# Reading a Minibinder Interface, Mutation by Mutation

An arginine stands at the end of a leucine-rich stretch of helix in our target, citrate lyase holo-[acyl-carrier protein] synthase from Clostridia. Across from it lies a 63-residue helical minibinder. Every structure and binding outcome here is computed, and no binder has been made or tested.

Target: MNMIREISLQELLRARELRAARQKELINKYQACLISFMVNTPGKFKLTVLSKKIHDEGSKVLRETFEKEYIFPIYQEVHKKATGIESFILVNMDEIKLKKILVEIEDNHLLGRLFDFDVINKEYQNISRQTIKKRGRRCLLCKDQAAVCVRSQKHSYEELLEKINTISKEYFNMMSG

Starting binder: MTREEAFRAFERFLERIAREAGLSDAFSGFRPFTLANLREFIRENGLSEAVVSELFFEYQRFR

The two are predicted to dock like this:
């Protein structure tokens, strides 16, 4: 049973190292591109009731997109960790086309700014938005790029959490009603 | 050192990591950040792990 708790930086960095190693193993085993999906949450509480709901919804959106685009995953696994839920999906297709599809979800879905989709190719390279000539992620609170808002320290942690809760409530209420 | 100065030092450190990893985007330096990098940054700047942890989570809060 996963408990909601504050995560230390050392735990987070160790989890990132384990994640990278597992991704490399899977790519080597299946000789295919890997999609890494996590919910982008600020702060030290990564596995929460809300982040789990958002991850479940992102997984649903991904399945619907795969059906629409005729994408057939070779393999997938999910790890529910205190440091965040990690979903790894192996797909045998062009990495640039795959990245473009995922960026469209991130940019256009109502929860898309909370989805963190990475594409890692068969050469273990992460495919960036710059590679496909797309802008960096937009800030959740304004129209600037997220990187610009982080550098300027424009928005407080509390403002970001409040916005995440508001967007999520709106989305899930719309879905139920 | 002020909090803003510390945050700028952290950002420059992330940019360095990105360059060393062959990444073209300074924001990407956040990805290859390791425990060894954490220790190096602490050493270079004379900051406590608690302070660096806050910088890290401030920077990560919306990547």
């Amino acid at each position: 049973m996963n408990m909601i708790r504050e995560i230390s930086l050392q735990e987070l960095l160790r989890a990132r190292e384990l994640r990278a190693a597992r991704q490399k193993e899977l790519i080597n085993k299946y000789q295919a591109c890997l999609i890494s999906f996590m919910v982008n949450t600020p702060g030290k509480f990564k596995l929460t009731v809300l982040s789990k709901k958002i991850h479940d919804e992102g997984s649903k959106v991904l399945r619907e997109t795969f059906e629409k685009e005729y994408i057939f995953p070779i393999y997938q696994e999910v790890h529910k960790k205190a440091t965040g839920i990690e979903s790894f999906i192996l797909v045998n297709m062009d990495e640039i086309k795959l990245k473009k599809i995922l960026v469209e979800i991130e940019d256009n879905h109502l929860l898309g700014r909370l989805f963190d989709f990475d594409v890692i190719n068969k050469e273990y390279q992460n495919i960036s938005r710059q590679t496909i000539k797309k802008r960096g992620r937009r800030c959740l609170l304004c129209k600037d790029q997220a990187a610009v808002c982080v550098r300027s320290q424009k928005h407080s942690y509390e403002e970001l959490l409040e916005k995440i809760n508001t967007i999520s409530k709106e989305y899930f209420n719309m879905m139920s009603g | 050192m002020t909090r803003e100065e510390a945050f700028r030092a952290f950002e420059r450190f992330l940019e360095r990591i990105a360059r060393e990893a062959g990444l073209s985007d300074a924001f990407s330096g956040f990805r290859p950040f390791t425990l060894a990098n954490l220790r190096e940054f602490i050493r270079e700047n004379g900051l406590s792990e608690a302070v660096v942890s806050e910088l890290f989570f401030e920077y990560q809060r919306f990547r």

Each variant is compared with the parent sequence, the best design so far. Mutated residues belong to the binder, and the partners they touch belong to the target.

## 1. p.Phe57Leu/p.Phe62Tyr

Problem: In helix 4, Phe57 rests against target Leu9, Leu12, Gly43 and Lys44, while Phe62 skims a patch including Ala146 and Leu160. Does p.Phe57Leu/p.Phe62Tyr make a better binder?

Solution: No, a worse one is predicted, with no reliable placement. Losing a ring or adding a hydroxyl could be responsible. We discard it.

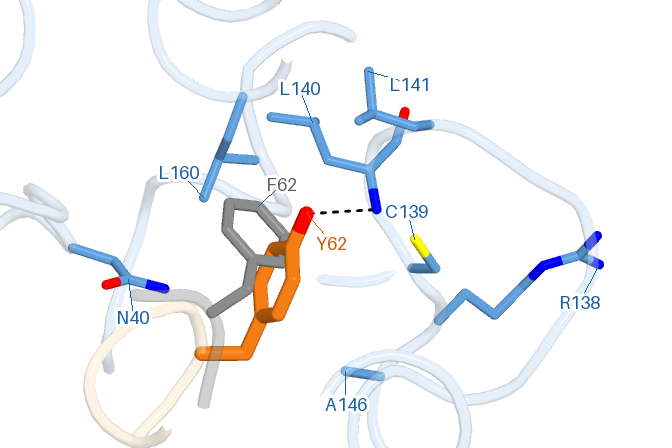
Mutation p.Phe62Tyr, old side chain gray and new orange, with target Cys139, Ala146 and Leu160 in blue. The close-ups each come from a single predicted structure, whose polar contacts are dashed; the text goes by what most predictions agree on, which may be fewer bonds.

## 2. p.Phe7Trp/p.Arg63Gln

Problem: Phe7 in helix 1 touches Gln153, and terminal Arg63 forms a salt bridge with Asp116. Is p.Phe7Trp/p.Arg63Gln a weaker or stronger partner?

Solution: Stronger, by prediction, and it becomes the parent sequence. Trp7 additionally reaches Val150, while Gln63 loses the bridge and grazes Asn40 and Arg137. The broader ring may help, though neither mutation is isolated.

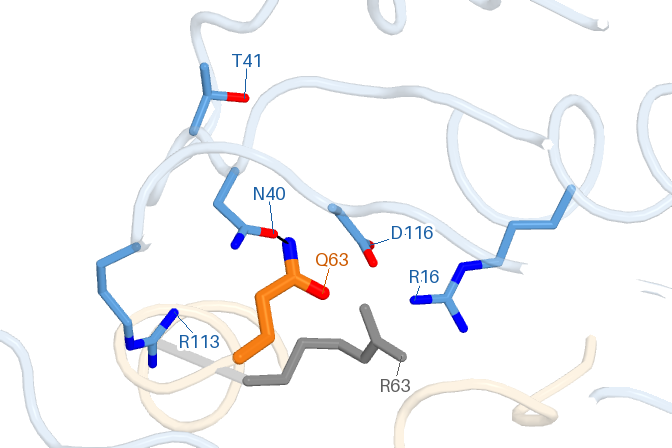
Mutation p.Arg63Gln near target Asn40, Arg113 and Asp116.

## 3. p.Arg8Leu/p.Glu15Met

Problem: Arg8 and Glu15, in helix 1, have no steady target contacts. What does p.Arg8Leu/p.Glu15Met do to the complex?

Solution: It greatly weakens predicted binding and leaves the placement uncertain, so we drop it. The contacts do not explain this; perhaps this face needs polar residues.

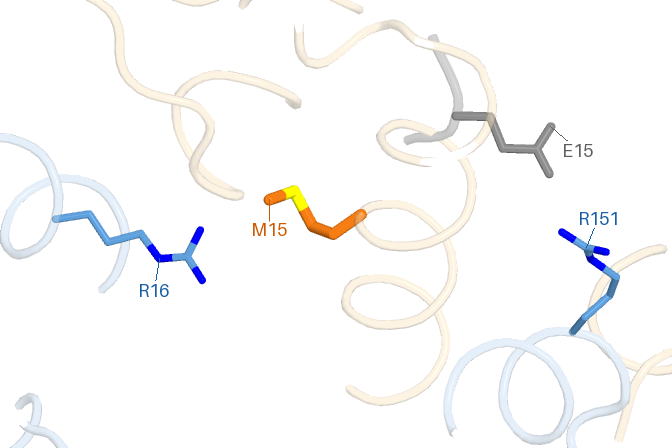
Mutation p.Glu15Met, overlaid on the parent's pose, with target Arg16 and Arg151.

## 4. p.Arg3Asn/p.Thr34Gln

Problem: Arg3 in helix 1 has no lasting partner, and loop residue Thr34 brushes Leu13. With p.Arg3Asn/p.Thr34Gln, is binding tighter, looser or the same?

Solution: Looser, as modelled, so the parent stands. The new residues behave like the old. Elsewhere, binder Tyr59 loses Val150 and binder Phe27 gains it, but no clear cause emerges.

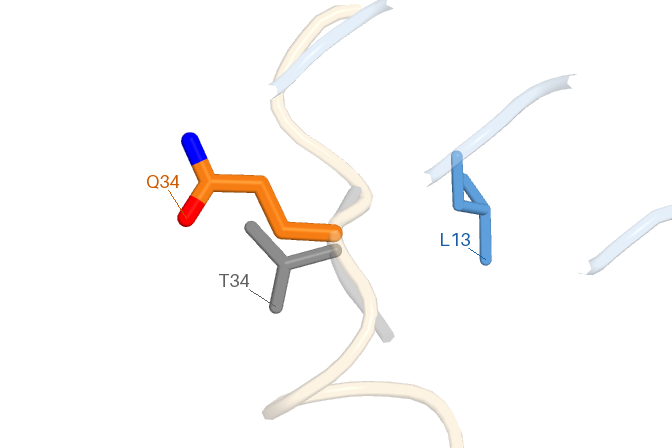
Mutation p.Thr34Gln beside target Leu13.

## 5. p.Leu38Asp/p.Arg61Lys

Problem: Leu38 in helix 3 contacts Leu9 and Leu13. Arg61 in helix 4 touches Leu160 and hydrogen-bonds to the His155 backbone. Does p.Leu38Asp/p.Arg61Lys improve the binder?

Solution: No, it is predicted to be about the same, and we keep the parent. Asp38 retains only Leu13, while Lys61 preserves arginine's contacts and adds Tyr157. A loss and a gain may cancel.

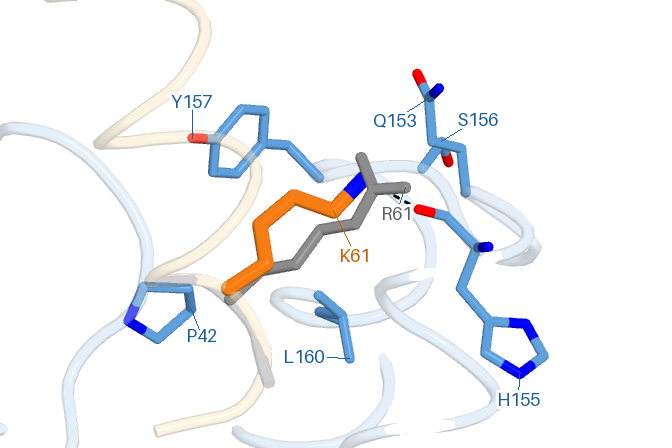
Mutation p.Arg61Lys with target His155, Tyr157 and Leu160.

## 6. p.Phe30Arg

Problem: Phe30 in helix 2 hydrogen-bonds through its backbone to the target's arginine, Arg16. Is p.Phe30Arg a weaker or stronger partner?

Solution: Far weaker, the prediction says, with no dependable pose, and we reject it. Arginine offers the same backbone, so the trouble may be positive charge near Arg16 or lost hydrophobic support.

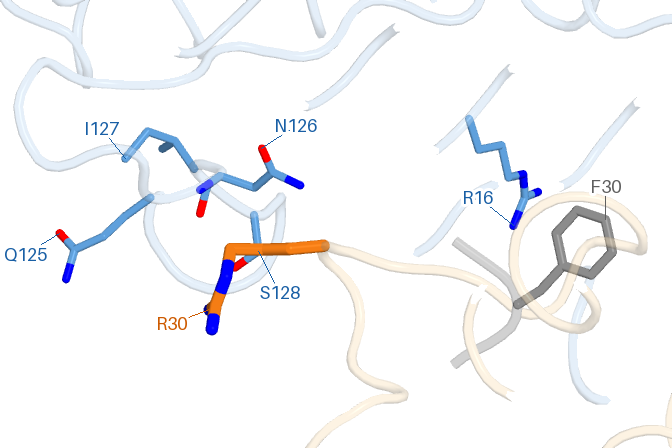
Mutation p.Phe30Arg, overlaid on the parent's pose, with target Arg16 and Ile127.

## 7. p.Tyr59Leu

Problem: Tyr59 in helix 4 leans on Val150. What does p.Tyr59Leu do to the strength of the complex?

Solution: Computed binding falls sharply, and no convincing pose remains. Leucine is hydrophobic, but may lack the shape or reach needed here. Tyrosine stays.

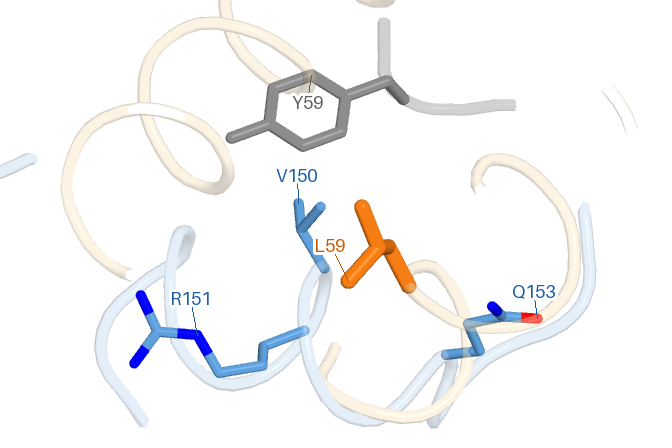
Mutation p.Tyr59Leu, overlaid on the parent's pose, with target Val150, Arg151 and Gln153.

## 8. p.Gln60Glu/p.Arg61Ala

Problem: Gln60 in helix 4 hydrogen-bonds to Lys46 and the Gly43 backbone, while Arg61 engages His155 and Leu160. What is the verdict on p.Gln60Glu/p.Arg61Ala: tighter, looser or the same?

Solution: Tighter, as computed, and we adopt both. Glu60 keeps Gly43 and forms a salt bridge with Lys46. Ala61 trades arginine's partners for Pro42 and Tyr157. Charge pairing, a closer fit or both may contribute.

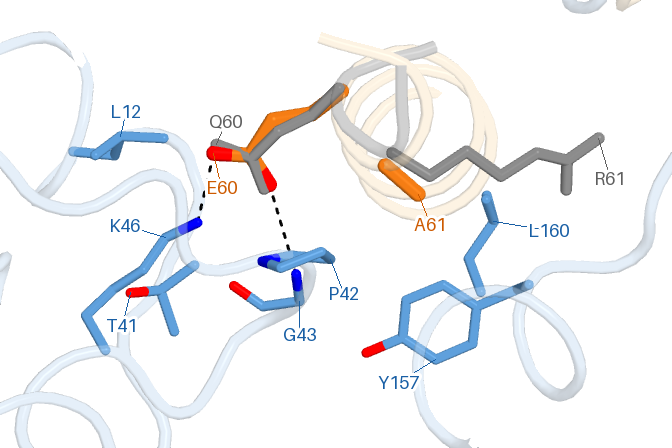
Mutations p.Gln60Glu/p.Arg61Ala with target Pro42, Gly43, Lys46 and Tyr157.

## 9. p.Phe27Leu

Problem: Phe27 in helix 2 covers Ala146, Ala147 and Val150. Does p.Phe27Leu make a better binder?

Solution: No, a much worse one is expected, with no trustworthy placement. These small target side chains probably need a broad ring to cover them. We keep phenylalanine.

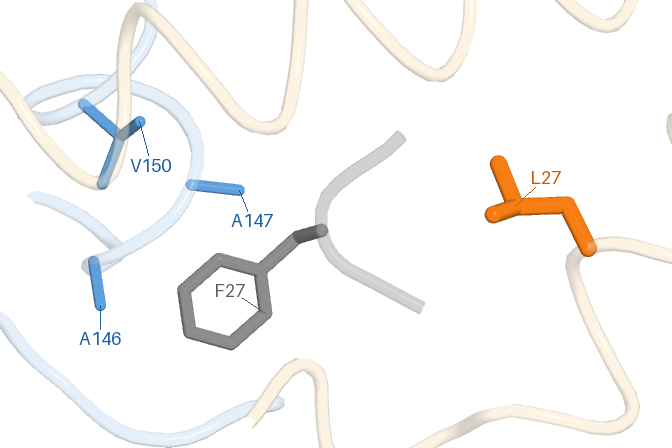
Mutation p.Phe27Leu, overlaid on the parent's pose, with target Ala146, Ala147 and Val150.

## 10. p.Glu15Asp

Problem: In the current parent, Glu15 forms a salt bridge with Arg151. Is p.Glu15Asp a weaker or stronger partner?

Solution: Stronger, the modelling suggests, so it goes forward. Asp15 keeps the bridge, while binder Glu60 gains Pro42 and binder Ala61 gains Leu160. The shorter acid may let the binder seat more snugly.

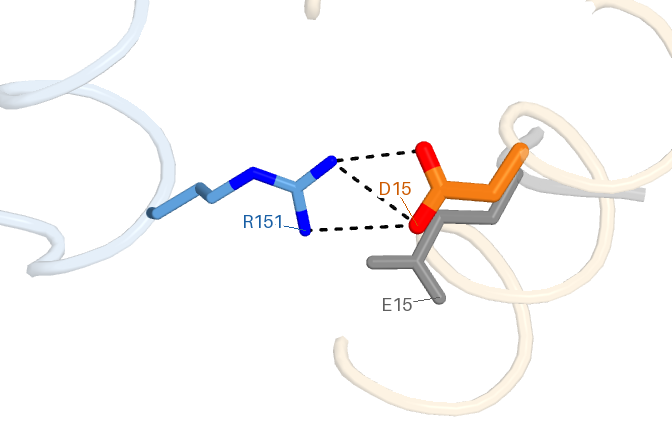
Mutation p.Glu15Asp beside target Arg151.

## 11. p.Phe27Leu

Problem: With Asp15 in place, Phe27 still covers Ala146, Ala147 and Val150. What does p.Phe27Leu do to this complex?

Solution: It again weakens predicted binding severely and leaves no credible pose. The ring seems necessary in both backgrounds, and it stays.

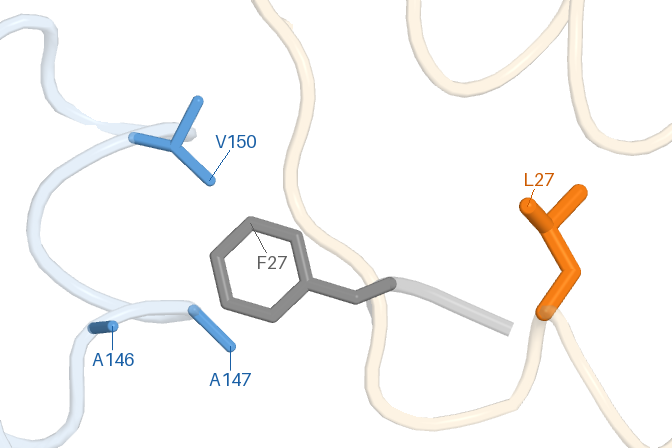
Mutation p.Phe27Leu, overlaid on this parent's pose, with target Ala146, Ala147 and Val150.

## 12. p.Phe57Leu/p.Tyr59Lys

Problem: Phe57 spans Leu9, Leu12, Gly43 and Lys44, and Tyr59 meets Val150. Does p.Phe57Leu/p.Tyr59Lys bind more tightly, more loosely or the same?

Solution: More loosely, by prediction, and we set it aside. Leu57 gains Ile7 and a backbone hydrogen bond with Gly43 but loses both leucines. Lys59 only grazes Val150 and Gln153. Either lost ring could cost hydrophobic coverage.

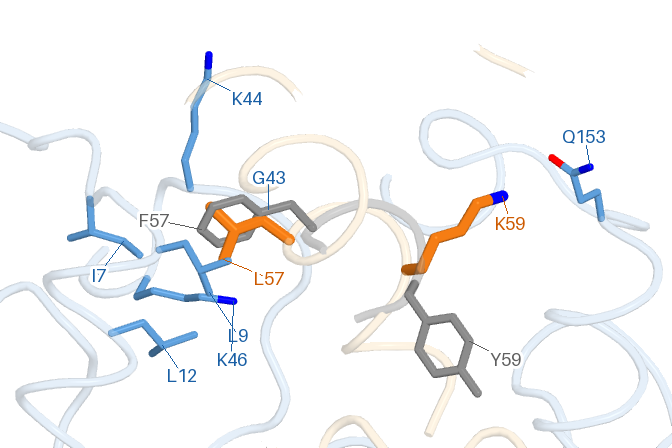
Mutations p.Phe57Leu/p.Tyr59Lys with target Ile7, Leu9, Leu12, Gly43 and Gln153.

## 13. p.Pro32Arg

Problem: Pro32 in helix 2 makes no steady target contact. Does p.Pro32Arg improve the binder?

Solution: Yes, it is predicted to, and it becomes the parent sequence. Arg32 merely brushes Arg16, but binder Phe56, Phe57 and Phe62 gain Arg16, Ile7 and Gln153, respectively. The benefit looks indirect, perhaps from relaxing proline's backbone constraint.

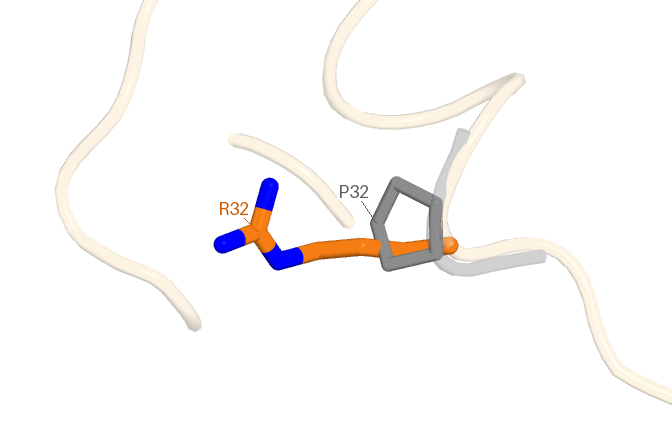
Mutation p.Pro32Arg, with no target residue near enough to draw.

## 14. p.Arg32Asn/p.Phe56Met

Problem: Arg32 brushes Arg16, and Phe56 in helix 4 lies against Leu9, Leu12, Leu13 and Arg16. Is p.Arg32Asn/p.Phe56Met a weaker or stronger partner?

Solution: Weaker, as computed, so we pass it over. Asn32 still skims Arg16, but Met56 retains only Leu9. Reduced coverage of the leucines is a likely cause, though asparagine may share the blame.

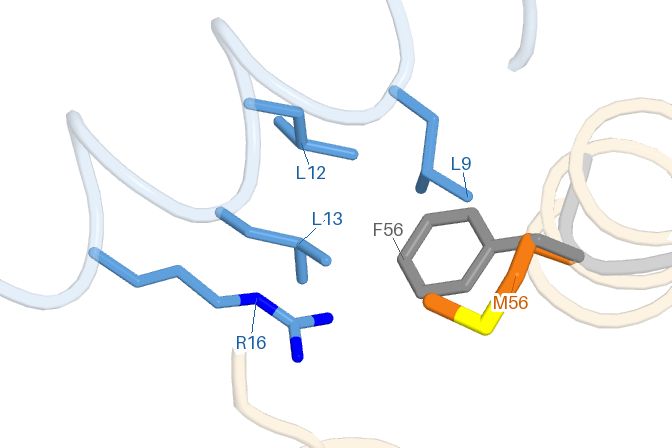
Mutation p.Phe56Met with target Leu9, Leu12, Leu13 and Arg16.

## 15. p.Phe30Val

Problem: Phe30 still offers its backbone to Arg16. What does p.Phe30Val do to the strength of the complex?

Solution: Nothing notable is predicted, and the parent stands. Val30 keeps the hydrogen bond. Since valine is tolerated where arginine is not, a nonpolar side chain may suffice, with or without a ring.

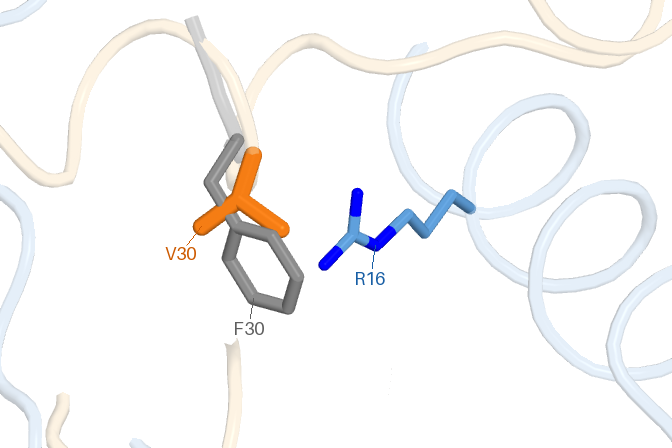
Mutation p.Phe30Val beside target Arg16.

## 16. p.Phe33Leu/p.Glu60Trp

Problem: Loop residue Phe33 touches Leu13 and hydrogen-bonds through its backbone to Arg16. Glu60 engages Pro42, Gly43 and Lys46. For p.Phe33Leu/p.Glu60Trp, is the verdict tighter, looser or the same?

Solution: Far looser, as modelled, and we discard it. Leu33 keeps the backbone bond but loses Leu13. Trp60 hydrogen-bonds to the Thr41 backbone and lies against Lys46 without a salt bridge. Both losses plausibly matter.

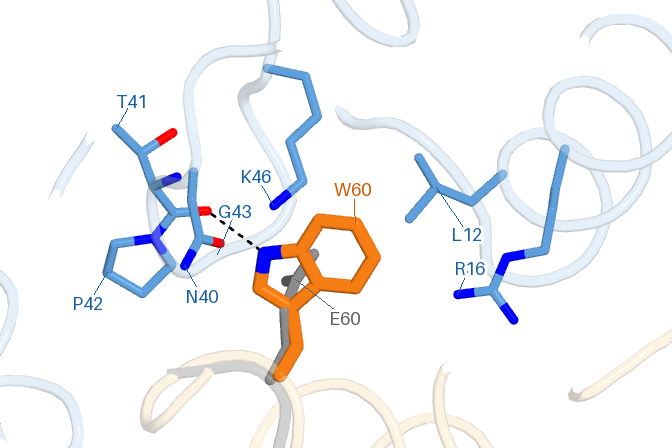
Mutation p.Glu60Trp with target Thr41, Pro42, Gly43 and Lys46.

## What the target asks of a binder

Variant 13 is the best overall, with a confidently modelled interface and far better predicted binding than the start. It carries p.Phe7Trp/p.Glu15Asp/p.Pro32Arg/p.Gln60Glu/p.Arg61Ala/p.Arg63Gln.

Final binder: MTREEAWRAFERFLDRIAREAGLSDAFSGFRRFTLANLREFIRENGLSEAVVSELFFEYEAFQ

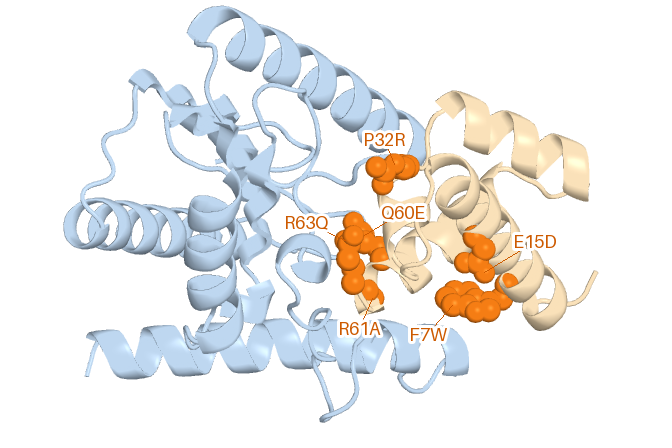
The final complex, target pale blue and binder pale orange, with side chains that differ from the start as orange spheres.

The predictions favor aromatic rings on two hydrophobic patches. Binder Phe33, Phe56 and Phe57 cover the target's Leu9, Leu12 and Leu13, while binder Trp7, Phe27, Tyr59 and Phe62 gather around target Val150. The evidence is clearest for Phe27 and Tyr59, each mutated alone.

They also favor complementary charges: binder Glu11 and Asp15 facing Arg151, Glu60 facing Lys46, and Arg31, never mutated, facing Asp116 and Asp118. Target Arg16 takes hydrogen bonds with the backbone at binder positions 30, 31 and 33. Alanine fits at binder position 61, at least alongside Glu60, and arginine is preferred to proline at 32.

The predictions argue against shrinking the interface rings to leucine, placing arginine at binder position 30, or making positions 8 and 15 hydrophobic together.